A surface that mixes exposed nonpolar side chains with charged ones poses a double problem: a binder must cover the former without stripping water from the latter and leaving them unpaired. The site considered here, on a bacterial HAD family hydrolase, was of this kind. It comprised a helix bearing both sorts of residue and the loops beside it.

Target sequence: MITKAIRNCLANAKERKWDKTYWAFDIHGTILRPTCQTGVISTEFYPFAKEVLQLLSTRKDIVRILYTCSYPNEIVEYVKYFEDHQIHFDHVNENPDVGAGAYGFYERKFYFNVLFEDKAGFDPLTDWEDVLKLIQTFEI

Starting antibody Fv: VH: QVQLQESGPGLVEPSGTLSLTCAVSGGSIENRDLLTWVRQTPGTGLEWIGEILTLGVIQYNPSLKSRVTISVDKSKNQFSLKLSSVIAADTAAYYCARLHLTISEDEYWGQGTLVTVSS VL: DIQMTQSPSSLSASVGDRVSITCRASQNINNKLNWYQQKPGKAPKLLINAASTLQSGVPSRVSGSGSGTDFTLTISSLQSEDFATYYCQQYSSDPKTFGQGTKVEIK

Predicted complex (target, then binder):
Amino acid sequence: MITKAIRNCLANAKERKWDKTYWAFDIHGTILRPTCQTGVISTEFYPFAKEVLQLLSTRKDIVRILYTCSYPNEIVEYVKYFEDHQIHFDHVNENPDVGAGAYGFYERKFYFNVLFEDKAGFDPLTDWEDVLKLIQTFEI
Amino acid sequence: QVQLQESGPGLVEPSGTLSLTCAVSGGSIENRDLLTWVRQTPGTGLEWIGEILTLGVIQYNPSLKSRVTISVDKSKNQFSLKLSSVIAADTAAYYCARLHLTISEDEYWGQGTLVTVSS
Amino acid sequence: DIQMTQSPSSLSASVGDRVSITCRASQNINNKLNWYQQKPGKAPKLLINAASTLQSGVPSRVSGSGSGTDFTLTISSLQSEDFATYYCQQYSSDPKTFGQGTKVEIK
Repeated sequence: MITKAIRNCLANAKERKWDKTYWAFDIHGTILRPTCQTGVISTEFYPFAKEVLQLLSTRKDIVRILYTCSYPNEIVEYVKYFEDHQIHFDHVNENPDVGAGAYGFYERKFYFNVLFEDKAGFDPLTDWEDVLKLIQTFEI
Repeated sequence: QVQLQESGPGLVEPSGTLSLTCAVSGGSIENRDLLTWVRQTPGTGLEWIGEILTLGVIQYNPSLKSRVTISVDKSKNQFSLKLSSVIAADTAAYYCARLHLTISEDEYWGQGTLVTVSS
Repeated sequence: DIQMTQSPSSLSASVGDRVSITCRASQNINNKLNWYQQKPGKAPKLLINAASTLQSGVPSRVSGSGSGTDFTLTISSLQSEDFATYYCQQYSSDPKTFGQGTKVEIK
């Protein structure tokens, strides 16, 4: 359950006194429905994905990282599309706040606390709503 | 108002390195900025050199990729172009550009600077 | 690389004329096409994004149309400030490429 990963992240942040946590998000099959049209980005959000990301984008204690295999020109289009919807990401496929040797060996894998990825068991049709209910309880 | 200005040597010797800086004023370079270099000659017209999305994406024209580096210095509010091993065909007007990827998407260009490769 | 071919290379027209400039891509670029205006000694200025989206501050007499491989820039009533060279640019695939330009001269 993604909400268990989020609760564990918050518990660790409180225990370790972290001022930031790092949340990584895949695009296709996680935030946006895949498209079969070559050269056209997907624009269809899964249920509640937009609302969760909009809420998360208001937070200073959550660093949002795009984790995507999209081509660079598609990433530019996705960033524009997300900005048009008040969704803000801080990094793409990297975490410059955490060096390669900090908290482990991150030379080829960037550091994150929470991963939103359908290939890792996140169900984008149902799980965004559970996340929304959880993050609505967060302190401002 | 956001303004861009190119600077650097106007004359470079063959096999040397062309080095230009684009200074941004009237606004800061931000994470969602797309920063671009383009050059222009009467013979080849407009040619895209490369771009950097400050969030962490860099792309170069494959024809130049082995010789080109684009970098950003947010603390100086500048971004730069280096082109190594220059030849006469690299003589061109060089432009920097900034596209701010927000709701009010605006594109700003520098005035251009001529760089001549000559012995 | 995607080649962009503009027609005509130049044209002469009078104030008030309707002019059209075409741009053809060597492969499908969907709507990923920009139109730029450039005056002598100046940087290019973006007029149209995504084949048809007019940029802020660009007069409504300027319009763009097309998708796929064939695109048109139209100026419905040419004004003296429209004397310039016009370029199309695709951003569907890297490297981004420009057309060779169309010079619009006023008779």

All structures were computed, and every ranking came from a prediction of the interface, not a measurement. Residues are numbered sequentially along each chain, with those of the antibody marked heavy or light. Each mutant was compared with its parent, the best design up to that point.

In the starting model, heavy L34, L53, L55, V57 and L101 covered a nonpolar patch formed by target P72, I75, V76, V79 and V92. Around it, heavy R32, heavy E105 and light K32 formed salt bridges with target E83, K80 and E77, respectively.

The first mutant, heavy T102K + light Y91S, ranked about level with the parent. Heavy T102 had only grazed target K80 and D84, and the lysine likewise grazed K80 and E83. The light-chain serine gave up the tyrosine's faint contact with target N73. Elsewhere, heavy L53 gained packing against target V79, while heavy E105 lost its packing against target K80. Neither mutation was kept.

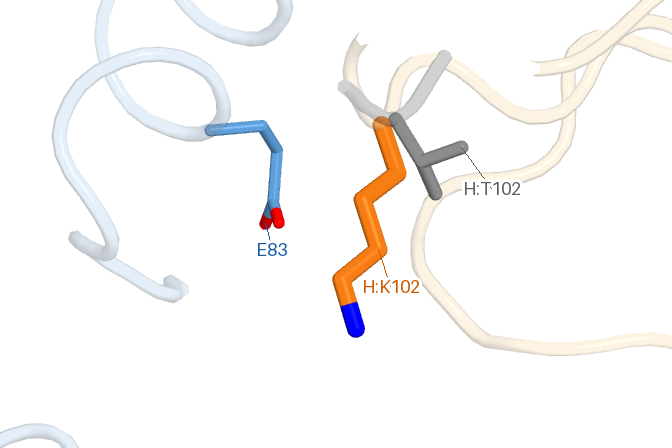
Heavy T102K is shown near target E83, with the old side chain in gray, the new one in orange and the target in blue. In every panel, a dashed line is a polar contact in that particular model; a bond that most other predictions lack is treated as absent in the text.

Heavy L55F ranked far worse. The leucine, in CDR-H2, had rested against target V79, D90 and V92 while its backbone hydrogen-bonded to that of V92. The mutant could not be placed reliably on the target. Since phenylalanine is also nonpolar, the likely difficulty was shape: a broad, rigid ring may not have fitted where the two backbones met.

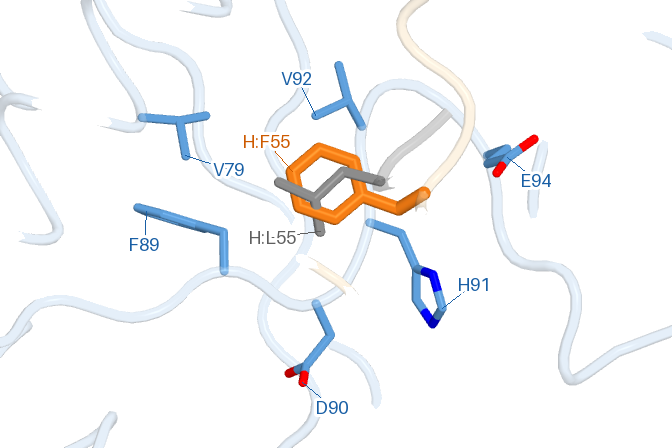
Heavy L55F is shown with target V79, F89, D90, H91, V92 and E94.

Heavy N31V+I103L left the ranking essentially unchanged. Valine lost the asparagine's marginal contact with target D90, and leucine brushed only target Q86 where isoleucine had also reached D84. Heavy L53 again picked up target V79. Both mutated residues seemed peripheral, and the parent was retained.

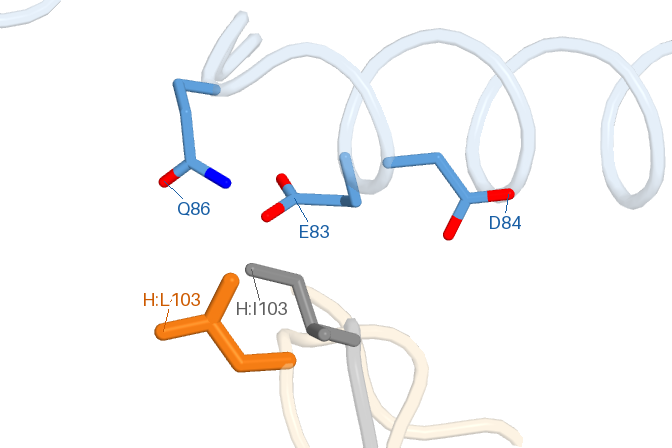
Heavy I103L is shown with target E83, D84 and Q86.

With heavy N31R, the ranking also held steady. An arginine in this part of CDR-H1 might in principle have paired with target D90, but it made only the same glancing contact as asparagine. Added packing between heavy L53 and target V79 brought no evident benefit, and the mutation was dropped.

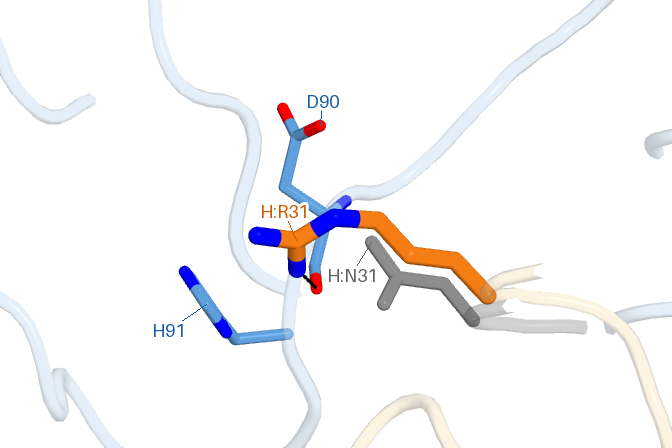
Heavy N31R is shown with target D90 and H91.

Heavy N31S+L53G ranked much worse than the parent. Heavy N31 had lain at the edge of target D90, and heavy L53 had covered target V76; the mutant gave no dependable model of the complex. Because heavy position 31 had tolerated other residues, suspicion fell on the glycine, which removed a nonpolar side chain and could have loosened CDR-H2. It was not tested alone, however.

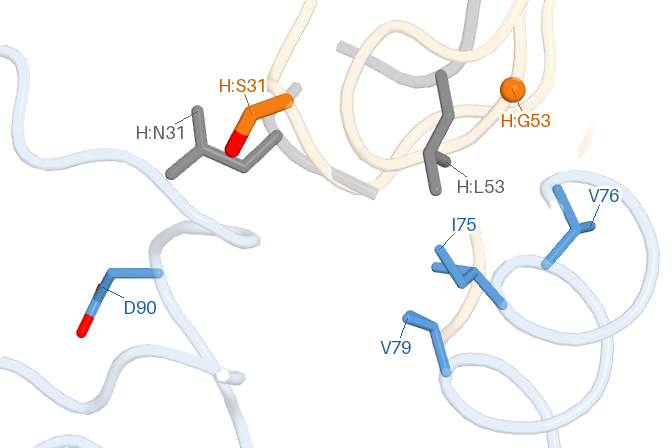
Heavy N31S+L53G is shown with target I75, V76, V79 and D90.

The next mutant, heavy L53I+G56Q, also ranked far worse. In the parent, heavy L53 lay against target V76, and heavy G56 skimmed target V92 and E94. The mutant's placement was too uncertain to supply new contacts. Isoleucine branches closer to the backbone than leucine, and glutamine adds bulk where glycine has none, so either could have disturbed the loop.

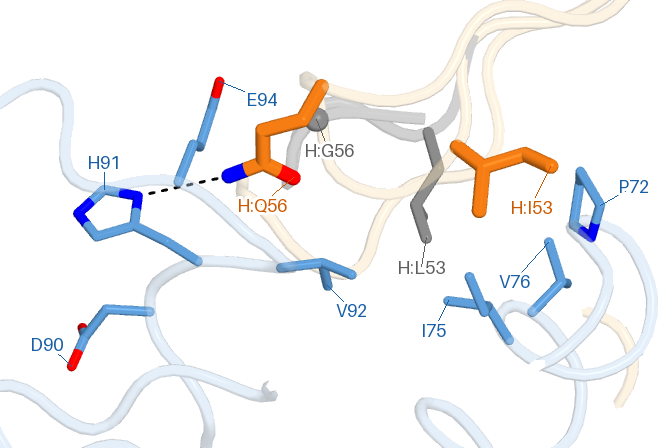
Heavy L53I+G56Q is shown with target residues including V76, V92 and E94.

Heavy I103P+E105S, in CDR-H3, ranked better and became the parent. The proline lightly touched target K80 and E83 as well as the isoleucine's neighbors, target D84 and Q86. The serine replaced the glutamate's packing and salt bridge to target K80 with a hydrogen bond. Proline may have steadied the loop, and serine costs less to desolvate than glutamate, but their contributions could not be separated. In this combination, the salt bridge was dispensable.

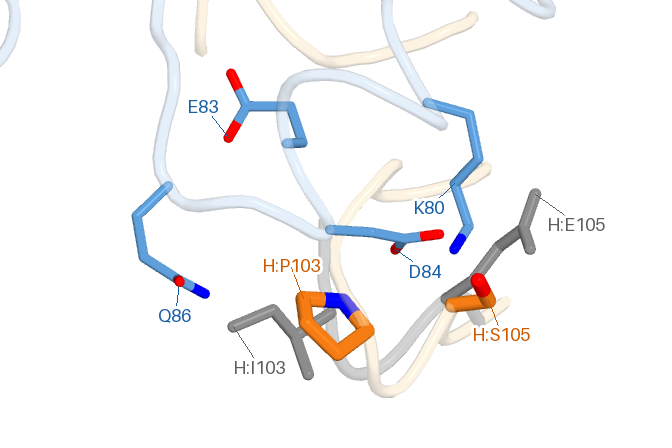
Heavy I103P+E105S is shown with target K80, E83, D84 and Q86.

Light S93G ranked about the same as this new parent and was not carried forward. The serine, in CDR-L3, had made a tenuous contact with target N73, whereas glycine made no lasting contact. The side chain apparently contributed little.

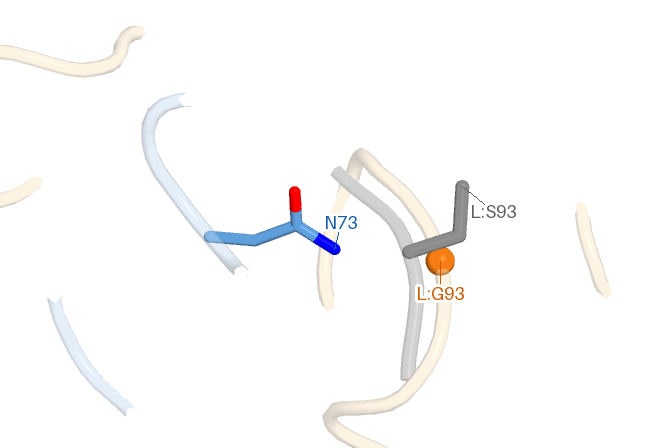
Light S93G is shown with target N73.

Heavy G56Q, now made alone, ranked worse. Glutamine packed against target E94, which glycine had scarcely reached. Heavy N31 also gained a hydrogen bond to the backbone of target D90, and heavy P103 settled against target E83. Heavy L55, however, lost both its packing against target V79 and its backbone hydrogen bond with target V92. The gains at the rim thus appeared to cost more valuable interactions at the center. This mutation may also have contributed to the larger decline of heavy L53I+G56Q.

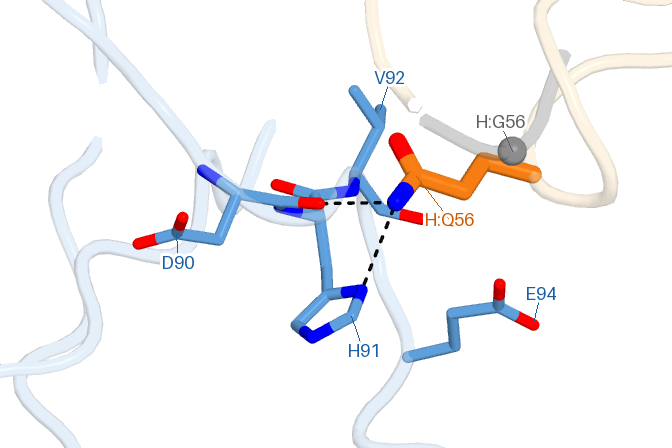
Heavy G56Q is shown with target D90, H91, V92 and E94.

The pair heavy T54V+Q59V ranked better. Neither threonine nor valine at heavy position 54 touched the target consistently, while both glutamine and valine at heavy position 59 lay against target P72. The contacts therefore did not explain the gain. Valine may have been a better match for the nonpolar proline ring, or heavy V54 may have helped to shape CDR-H2. Both mutations passed into the parent.

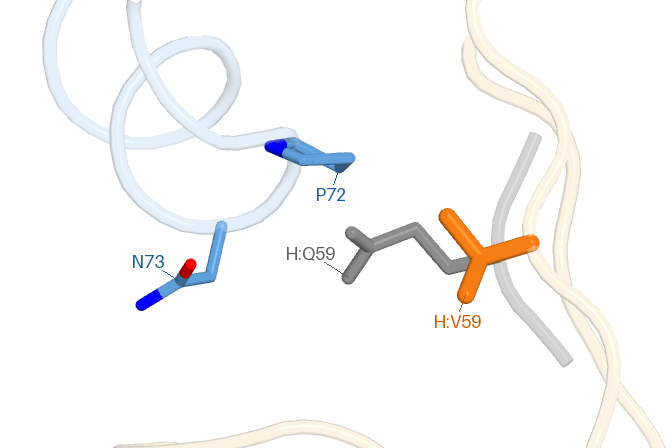
Heavy Q59V is shown with target P72 and N73.

Light D94N made no appreciable difference to the ranking. Aspartate and asparagine both just reached target P72 and N73, suggesting that charge mattered little at this edge of CDR-L3. The aspartate stayed.

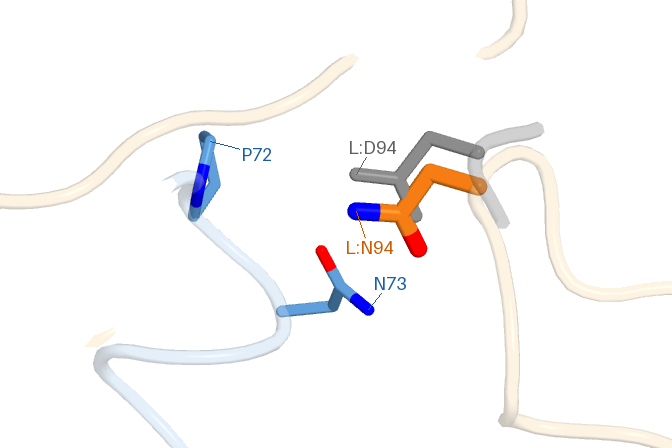
Light D94N is shown with target P72 and N73.

Next door, light P95H ranked on a par with the parent. Neither residue kept contact with the target, but in the mutant light D94 packed against target P72 and hydrogen-bonded to the backbone of target N73. As in the preceding mutant, the backbone of heavy T102 also bonded to target K80. These additions brought no clear advantage, and the proline was retained.

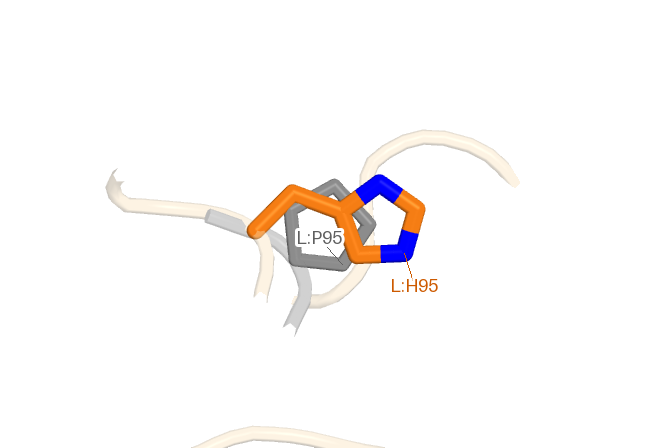
Light P95H is shown with no target residue near enough to be drawn.

For light K32H, in CDR-L1, the ranking was again similar. Lysine had formed a salt bridge with target E77 and a hydrogen bond to the backbone of target G39. Histidine lost both, but it still packed against target E77 and hydrogen-bonded to it. A hydrogen-bond donor seemed sufficient for this carboxylate, although the parent kept its lysine.

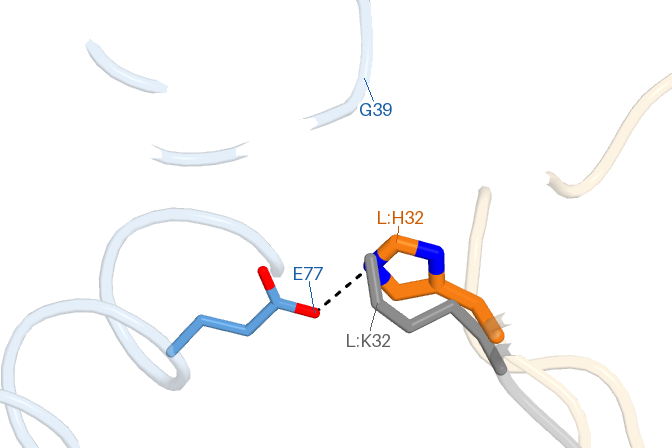
Light K32H is shown with target G39 and E77.

Heavy L55D ranked far worse. By this stage the leucine was nestled among target V79, F89, D90, H91 and V92, with its backbone hydrogen bond intact. No credible arrangement emerged for the aspartate mutant. A carboxylate here would probably have been partly buried against nonpolar groups and repelled by target D90.

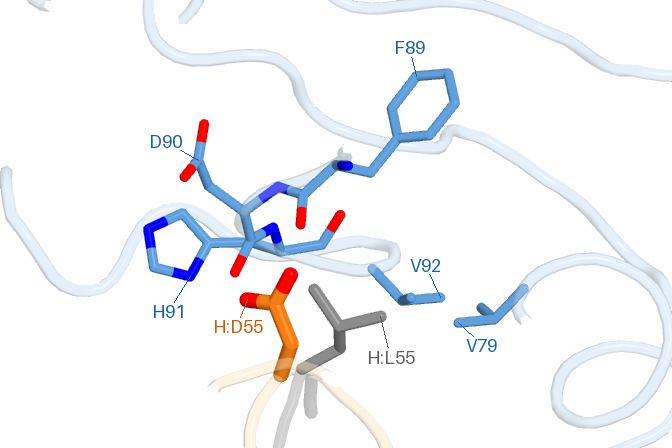
Heavy L55D is shown laid onto the parent's pose, with target V79, F89, D90, H91 and V92.

Heavy L55M ranked better and was adopted. Methionine preserved the packing against target V79, H91 and V92 and the backbone bond to V92, though it no longer packed against target F89 or D90. The gain presumably reflected a better fit. An unbranched, flexible, nonpolar chain could adapt to a space that accepted leucine but suited neither a rigid ring nor a short, charged side chain.

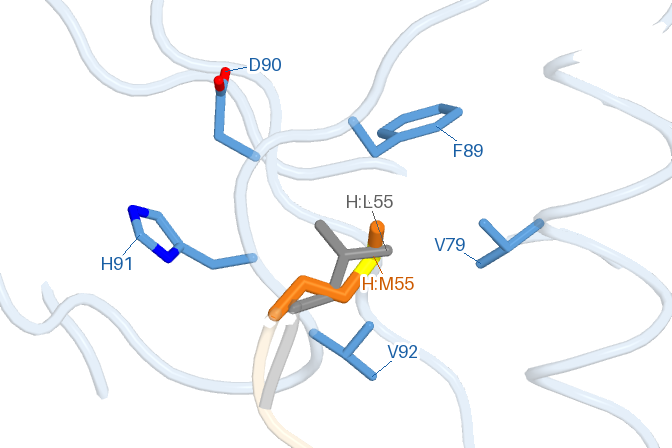
Heavy L55M is shown with target V79, F89, D90, H91 and V92.

This mutant was the best design overall. It carried heavy T54V+L55M+Q59V+I103P+E105S with the original light chain, ranked far better than the starting Fv and had a confidently predicted interface.

Final sequence: VH: QVQLQESGPGLVEPSGTLSLTCAVSGGSIENRDLLTWVRQTPGTGLEWIGEILVMGVIVYNPSLKSRVTISVDKSKNQFSLKLSSVIAADTAAYYCARLHLTPSSDEYWGQGTLVTVSS VL: DIQMTQSPSSLSASVGDRVSITCRASQNINNKLNWYQQKPGKAPKLLINAASTLQSGVPSRVSGSGSGTDFTLTISSLQSEDFATYYCQQYSSDPKTFGQGTKVEIK

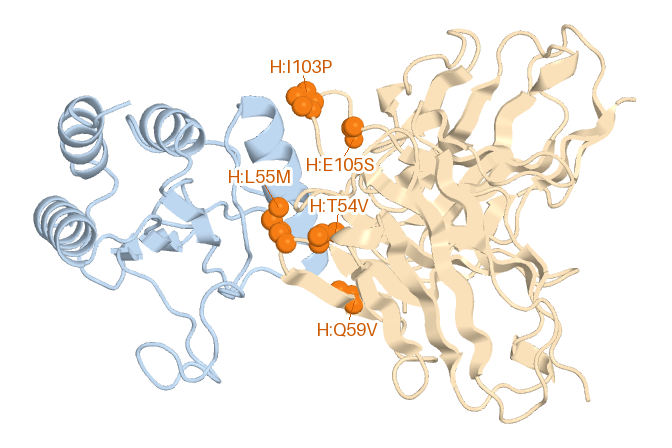
The final complex is shown with the target in pale blue, the antibody in pale orange and the side chains that differ from the start as orange spheres.

Taken together, the predictions favored a nonpolar center with a polar rim. At the center, heavy position 55 did best with a flexible nonpolar side chain, methionine ahead of leucine, and with its backbone paired to target V92. Aliphatic residues at heavy positions 34, 57 and 101 covered the nonpolar face of the helix. Two pairs were also favored: heavy V54 with V59, the latter over target P72, and heavy P103 with S105, near target E83 and K80. At the rim, heavy R32 paired with target E83, lysine or histidine at light position 32 served target E77, and heavy N31, light N30 and light S92 supplied hydrogen bonds.

The predictions disfavored phenylalanine or aspartate at heavy position 55, the bulk of glutamine at heavy position 56, and both double mutations that replaced heavy L53. They were largely indifferent to the changes tried in CDR-L3, and they did not reward extra peripheral contacts made at the expense of the close fit between CDR-H2 and target V79 and V92.